The surface this binder covered was a helix face and the exposed edge of a β-sheet, with their neighbouring loops, on a putative pterin-4-alpha-carbinolamine dehydratase. All the structures and outcomes here came from prediction, with no affinity ever measured.

Our target was this chain: MTAQSQQKLSERKCAACSGQVEKLTAGEQLHLLDQLSEWSIENSHHLEKDYKFKNFKDALDWLNKIAEISEEENHHPDLYVGWGKVGIKIWTHKVDGLTTNDFILAAKIDQAENNKQ

We started from this 74-residue minibinder: QRFRFRIEEAGPDLLRPVIEYDDDDADDDSEEAHARRWRVGVEAARRFAAANPLPFEVVIDRSGLRDLRRAPAQ

This is the structural model for those sequences.
């Protein structure tokens, strides 16, 4: 049996919640997590990542980039912004847990982070 | 989304955003309504940061912008 070549998470598009959205098993979560950079899974419920910056302006600039990506995907994480820091928590409220959409958004944020450098 | 935004003092280290949405139904629990509130929350945070560069912690979630608490000095 031949495995299909799959798009990288960052190249996929979040599916609308009006369609089929399934909560991932813990095994599926860990498999997808391996494709992300420095994210953690908390309580099998949400993805979390924290960023540090030299000042408030840099943190706000990163917030703005995350907001742009979140709007493009129509998937909106919780954002925590302070002086020199940004925190992100991503999950799917409809299922109160993690779906593939959460990992797609995280991967796009990772891609945006890499492109800044 | 049209909205009005102001900041109220709720304590010595706590600022309360007051956001009034034009044409928003507070009981609307649809994903579209949550996305709109989140979007307004981001914009309100931007306006707050432009006017108040001091270190505050800001939380944006599906209800919009939560109370802003002064971060501890670092």

The binder's first helix laid W38 against target A67, S70, H76, P77 and L79, while its R39 and R46 met target E71 and N64. Its third strand paired with the target's sheet, binder V58 to target V81 and binder I60 to target L79. All mutations were in the binder, each variant built on the baseline, the best design so far.

The affinity of the R62→K, R66→L variant was estimated to be far below the baseline's. Both sites lay in a loop, where R62 had rested against target H93 and R66 had grazed target Y80. Lysine kept the charge but not arginine's flat tip, which may have mattered, though the variant could not be reliably placed on the target.

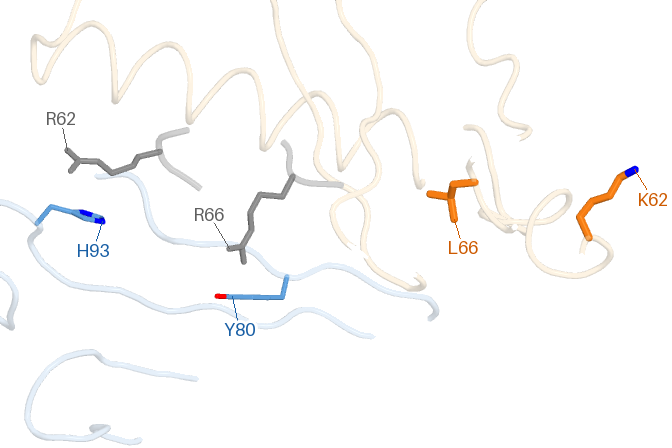
R62→K and R66→L overlaid on the earlier pose near target Y80 and H93, with old side chains gray, new ones orange and target residues blue. Each close-up shows one of several predicted models, with close polar atoms joined by dashes; some don't hold up in repeat predictions, and the text doesn't count them.

With I60→R and R66→H, predicted binding was greatly diminished, and no dependable pose emerged. I60 had nestled against target L63 and L79, greasy neighbours that would probably accommodate a charge poorly, although R66 changed too.

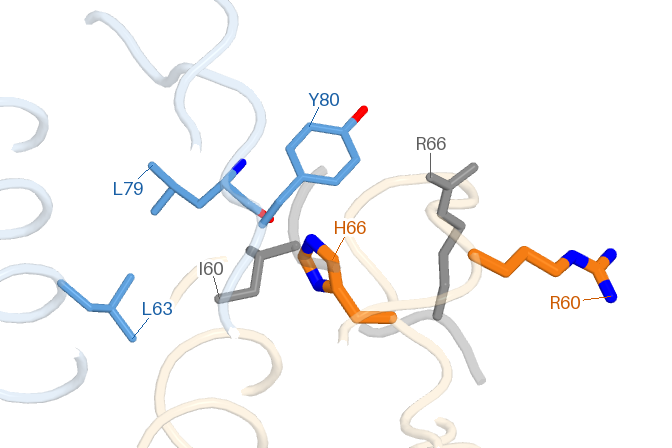
I60→R and R66→H overlaid on the earlier pose, with target L63, L79 and Y80.

The A49→V, R62→T variant was predicted to bind far less avidly than the baseline, and its position was uncertain. Helical A49 had touched target F56 and L60. Branched valine may have crowded that spot, or threonine may have fallen short of target H93.

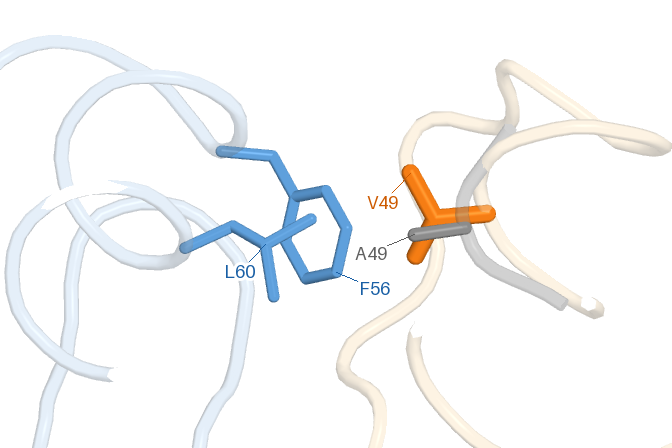
A49→V with target F56 and L60.

According to the prediction, the A71→L variant bound better than the baseline. Neither residue at this loop position touched the target consistently, and binder A49 lost its contact with target L60, so the contacts did not explain the gain. L71 joined the baseline.

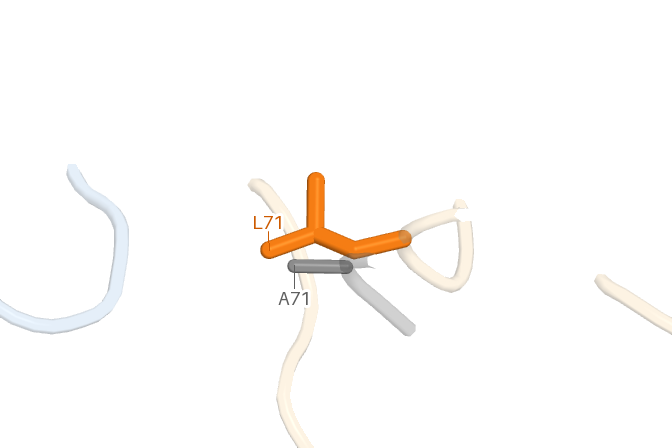
A71→L, with no target residue close enough to draw.

For predicted binding, R39→Y with R62→L was highly detrimental. Tyrosine could not reproduce R39's salt bridge to target E71, and leucine replaced the arginine against target H93. With no reliable pose, either remained suspect.

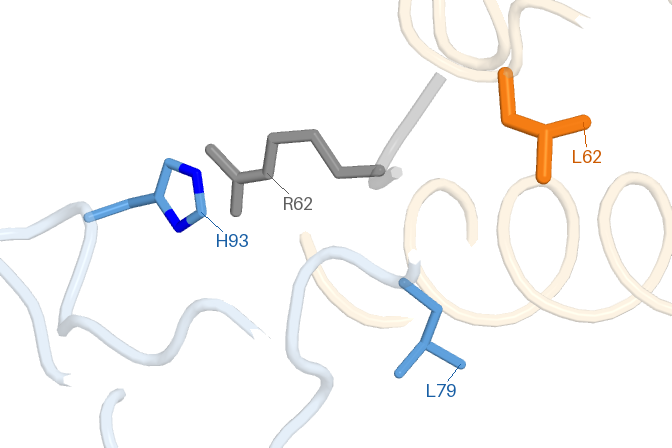
R62→L overlaid on the earlier pose, with target L79 and H93.

The R46→N, F56→S variant's estimated affinity was lower than the baseline's. Asparagine preserved the hydrogen bond to target N64. Binder F56 had only brushed target V81 and G82, and serine brushed those and target F56, so the contacts offered no clear cause.

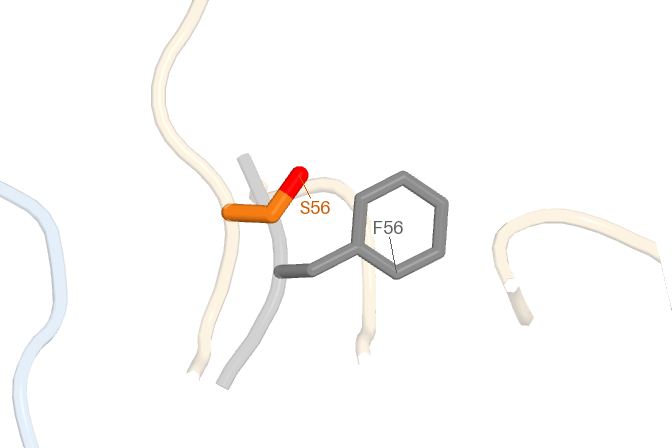
Binder F56→S, with no target residue close enough to draw.

With V59→R, modelled binding was diminished. Like valine, this strand arginine lay against target Y80, and it added a salt bridge to target D78. Binder R46 and V58 also gained packing on target N64 and V81. Perhaps the cost of immobilizing and desolvating a long side chain outweighed those gains.

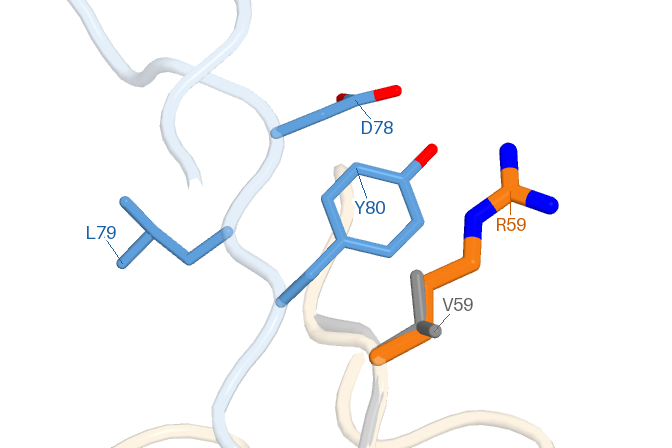
V59→R with target D78, L79 and Y80.

The V58→W, R62→S variant was expected to bind much less avidly than the baseline. Tryptophan kept the backbone pairing with target V81 and added packing against it and target F56, while serine only skimmed target D78 and H93. The new bulk either failed to make up for the arginine or was itself a burden.

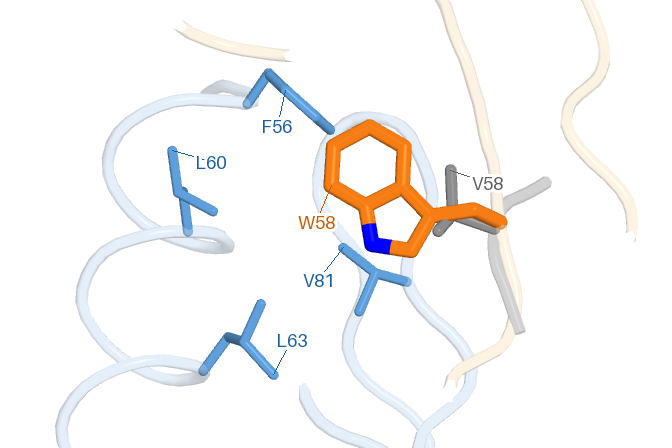
V58→W with target F56, L60, L63 and V81.

The prediction had the A49→G, F56→I variant binding far worse than the baseline. I56 gained a backbone hydrogen bond to target W83, but glycine reduced A49's packing on target F56 to a faint touch. Glycine also tends to loosen helices, which may have contributed.

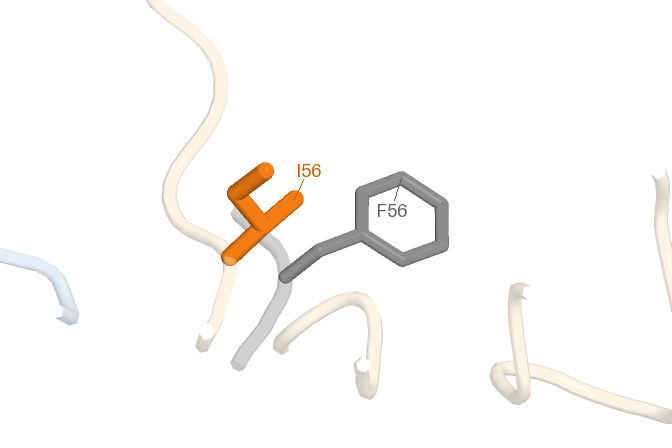
Binder F56→I, with no target residue close enough to draw.

A35→S with D61→K was strongly detrimental to computed binding, leaving no trustworthy pose. Helical A35 had scarcely reached target H76, and loop residue D61 had sat near the like charge of target D78. Lysine might have relieved that repulsion, so the starting contacts did not account for the loss.

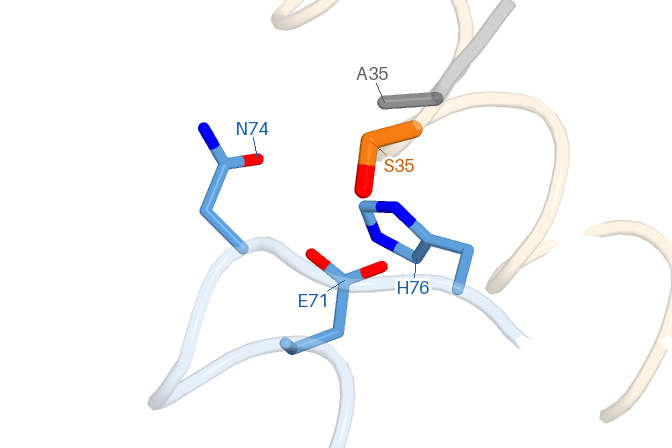
A35→S overlaid on the earlier pose, with target E71, N74 and H76.

Affinity for the E57→G, I60→V variant was estimated to be far lower than the baseline's. Position 57 stayed at the fringe of target Y80 and V81. Valine retained the backbone bond to target L79 but lost the packing on L63 and L79. That loss, or glycine's flexibility just before the strand, could have been responsible.

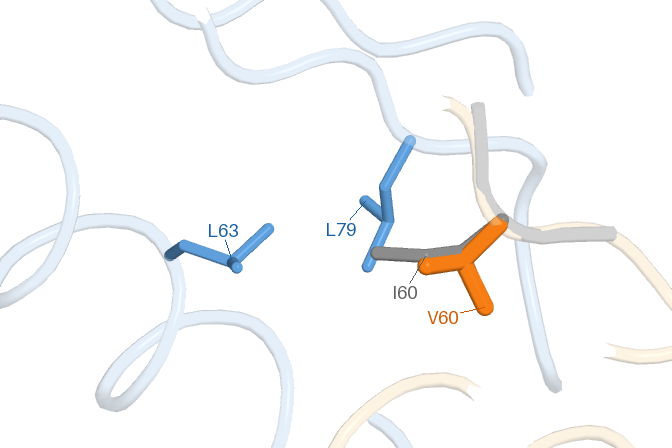
I60→V with target L63 and L79.

In the A35→D, R62→L mutant, predicted binding was sharply diminished, and the model settled on no convincing placement. Aspartate introduced a charge where alanine had grazed target H76, and the arginine against target H93 was again gone. Their effects could not be separated.

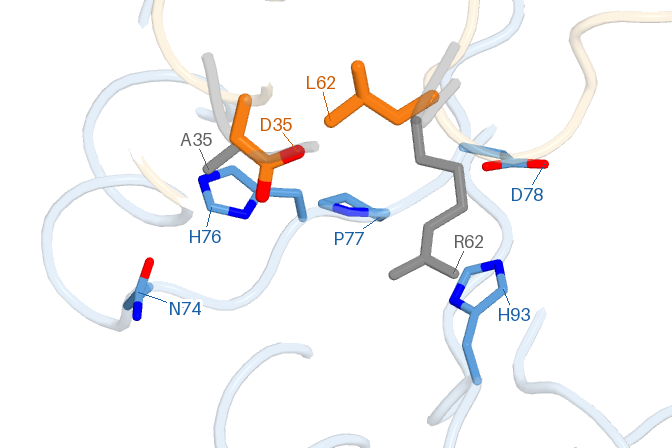
R62→L and A35→D overlaid on the earlier pose, with target N74, H76, P77, D78 and H93.

The V59→A variant was predicted to bind less avidly than the baseline. Alanine still touched target Y80, but neighbouring binder I60 lost its packing on target L63. Valine favours β-strands more than either alanine or arginine, so it may have steadied this edge.

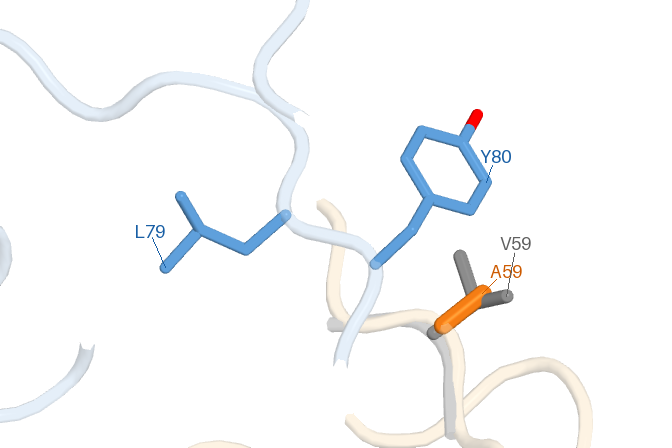
V59→A with target L79 and Y80.

According to the prediction, the W38→A, A49→S variant bound far worse than the baseline, with no dependable pose. Alanine could replace neither tryptophan's broad packing nor its hydrogen bond to the backbone of target P77. That seemed the likelier cause, but serine also put a polar group where A49 had met target F56.

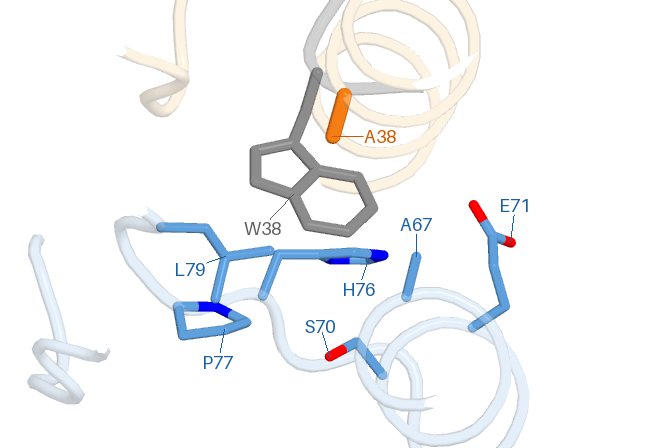
W38→A with target A67, S70, E71, H76, P77 and L79.

For modelled binding, R46→Q with V59→R was beneficial. Glutamine kept the hydrogen bond to target N64, and R59 lay on target Y80, this time without the salt bridge. Binder I60 lost contact with target L63. Since V59→R alone had fared worse, glutamine appeared to make the difference, at least alongside R59, perhaps by offering N64 a neutral amide with more reach than asparagine. Both mutations entered the baseline.

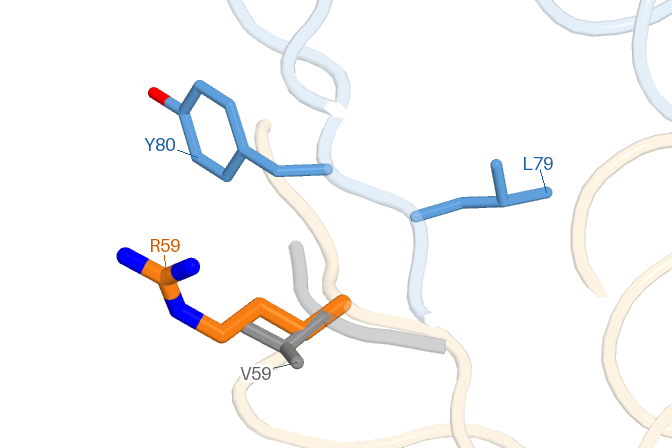
V59→R with target L79 and Y80.

The E57→S, V58→A variant's affinity was estimated to exceed the baseline's. By then E57 both touched and hydrogen-bonded to target Y80, and serine kept only the packing. Alanine preserved the backbone bond to target V81. Smaller side chains may have let the strand settle, but the contacts showed no gain, and neither mutation was tested alone. Both were kept.

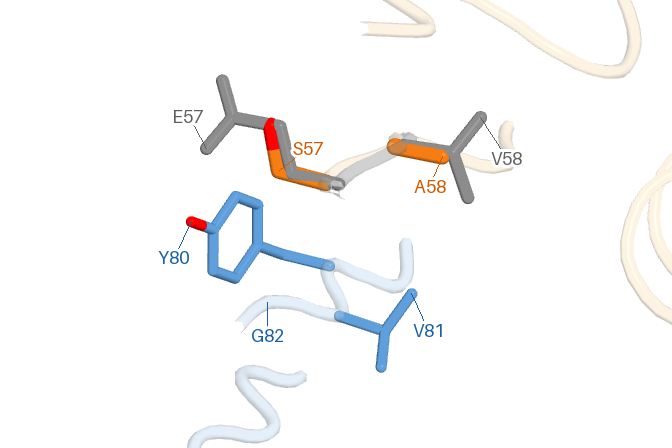
E57→S and V58→A with target Y80, V81 and G82.

That variant was the best overall, predicted to bind far better than the start, and it carried R46→Q, E57→S, V58→A, V59→R and A71→L. In its confidently modelled interface, L71 now rested against target W83.

Its sequence was: QRFRFRIEEAGPDLLRPVIEYDDDDADDDSEEAHARRWRVGVEAAQRFAAANPLPFSARIDRSGLRDLRRLPAQ

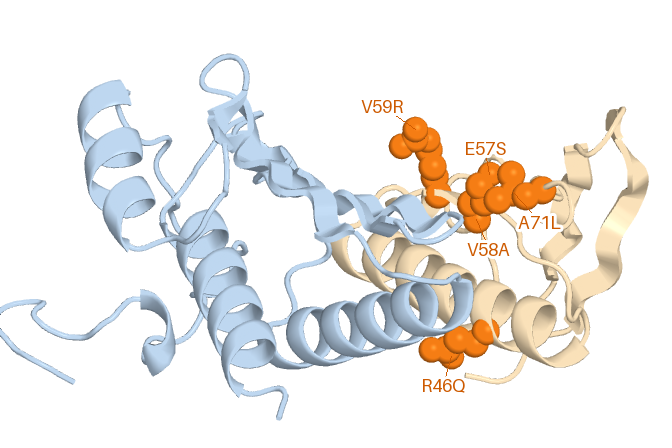
The final complex, with the target pale blue, the binder pale orange and side chains that differ from the start as orange spheres.

So what did this target want? The predictions favoured a binder helix with a large aromatic at 38 against the target patch around P77, a positive charge at 39 for target E71, glutamine at 46 for target N64, and alanine at 49. Beside it they favoured a strand paired with target L79 and V81, with small residues at 57 and 58 and isoleucine at 60. Target Y80 was best served by valine at 59, or by arginine when Q46 accompanied it. In the loops, they favoured arginine at 62 against target H93, and leucine at 71.

The changes to avoid were replacing R62, shrinking W38, swapping A49, and charging or shortening I60, though each was seen only alongside another mutation. And an added salt bridge or extra packing did not guarantee better predicted binding.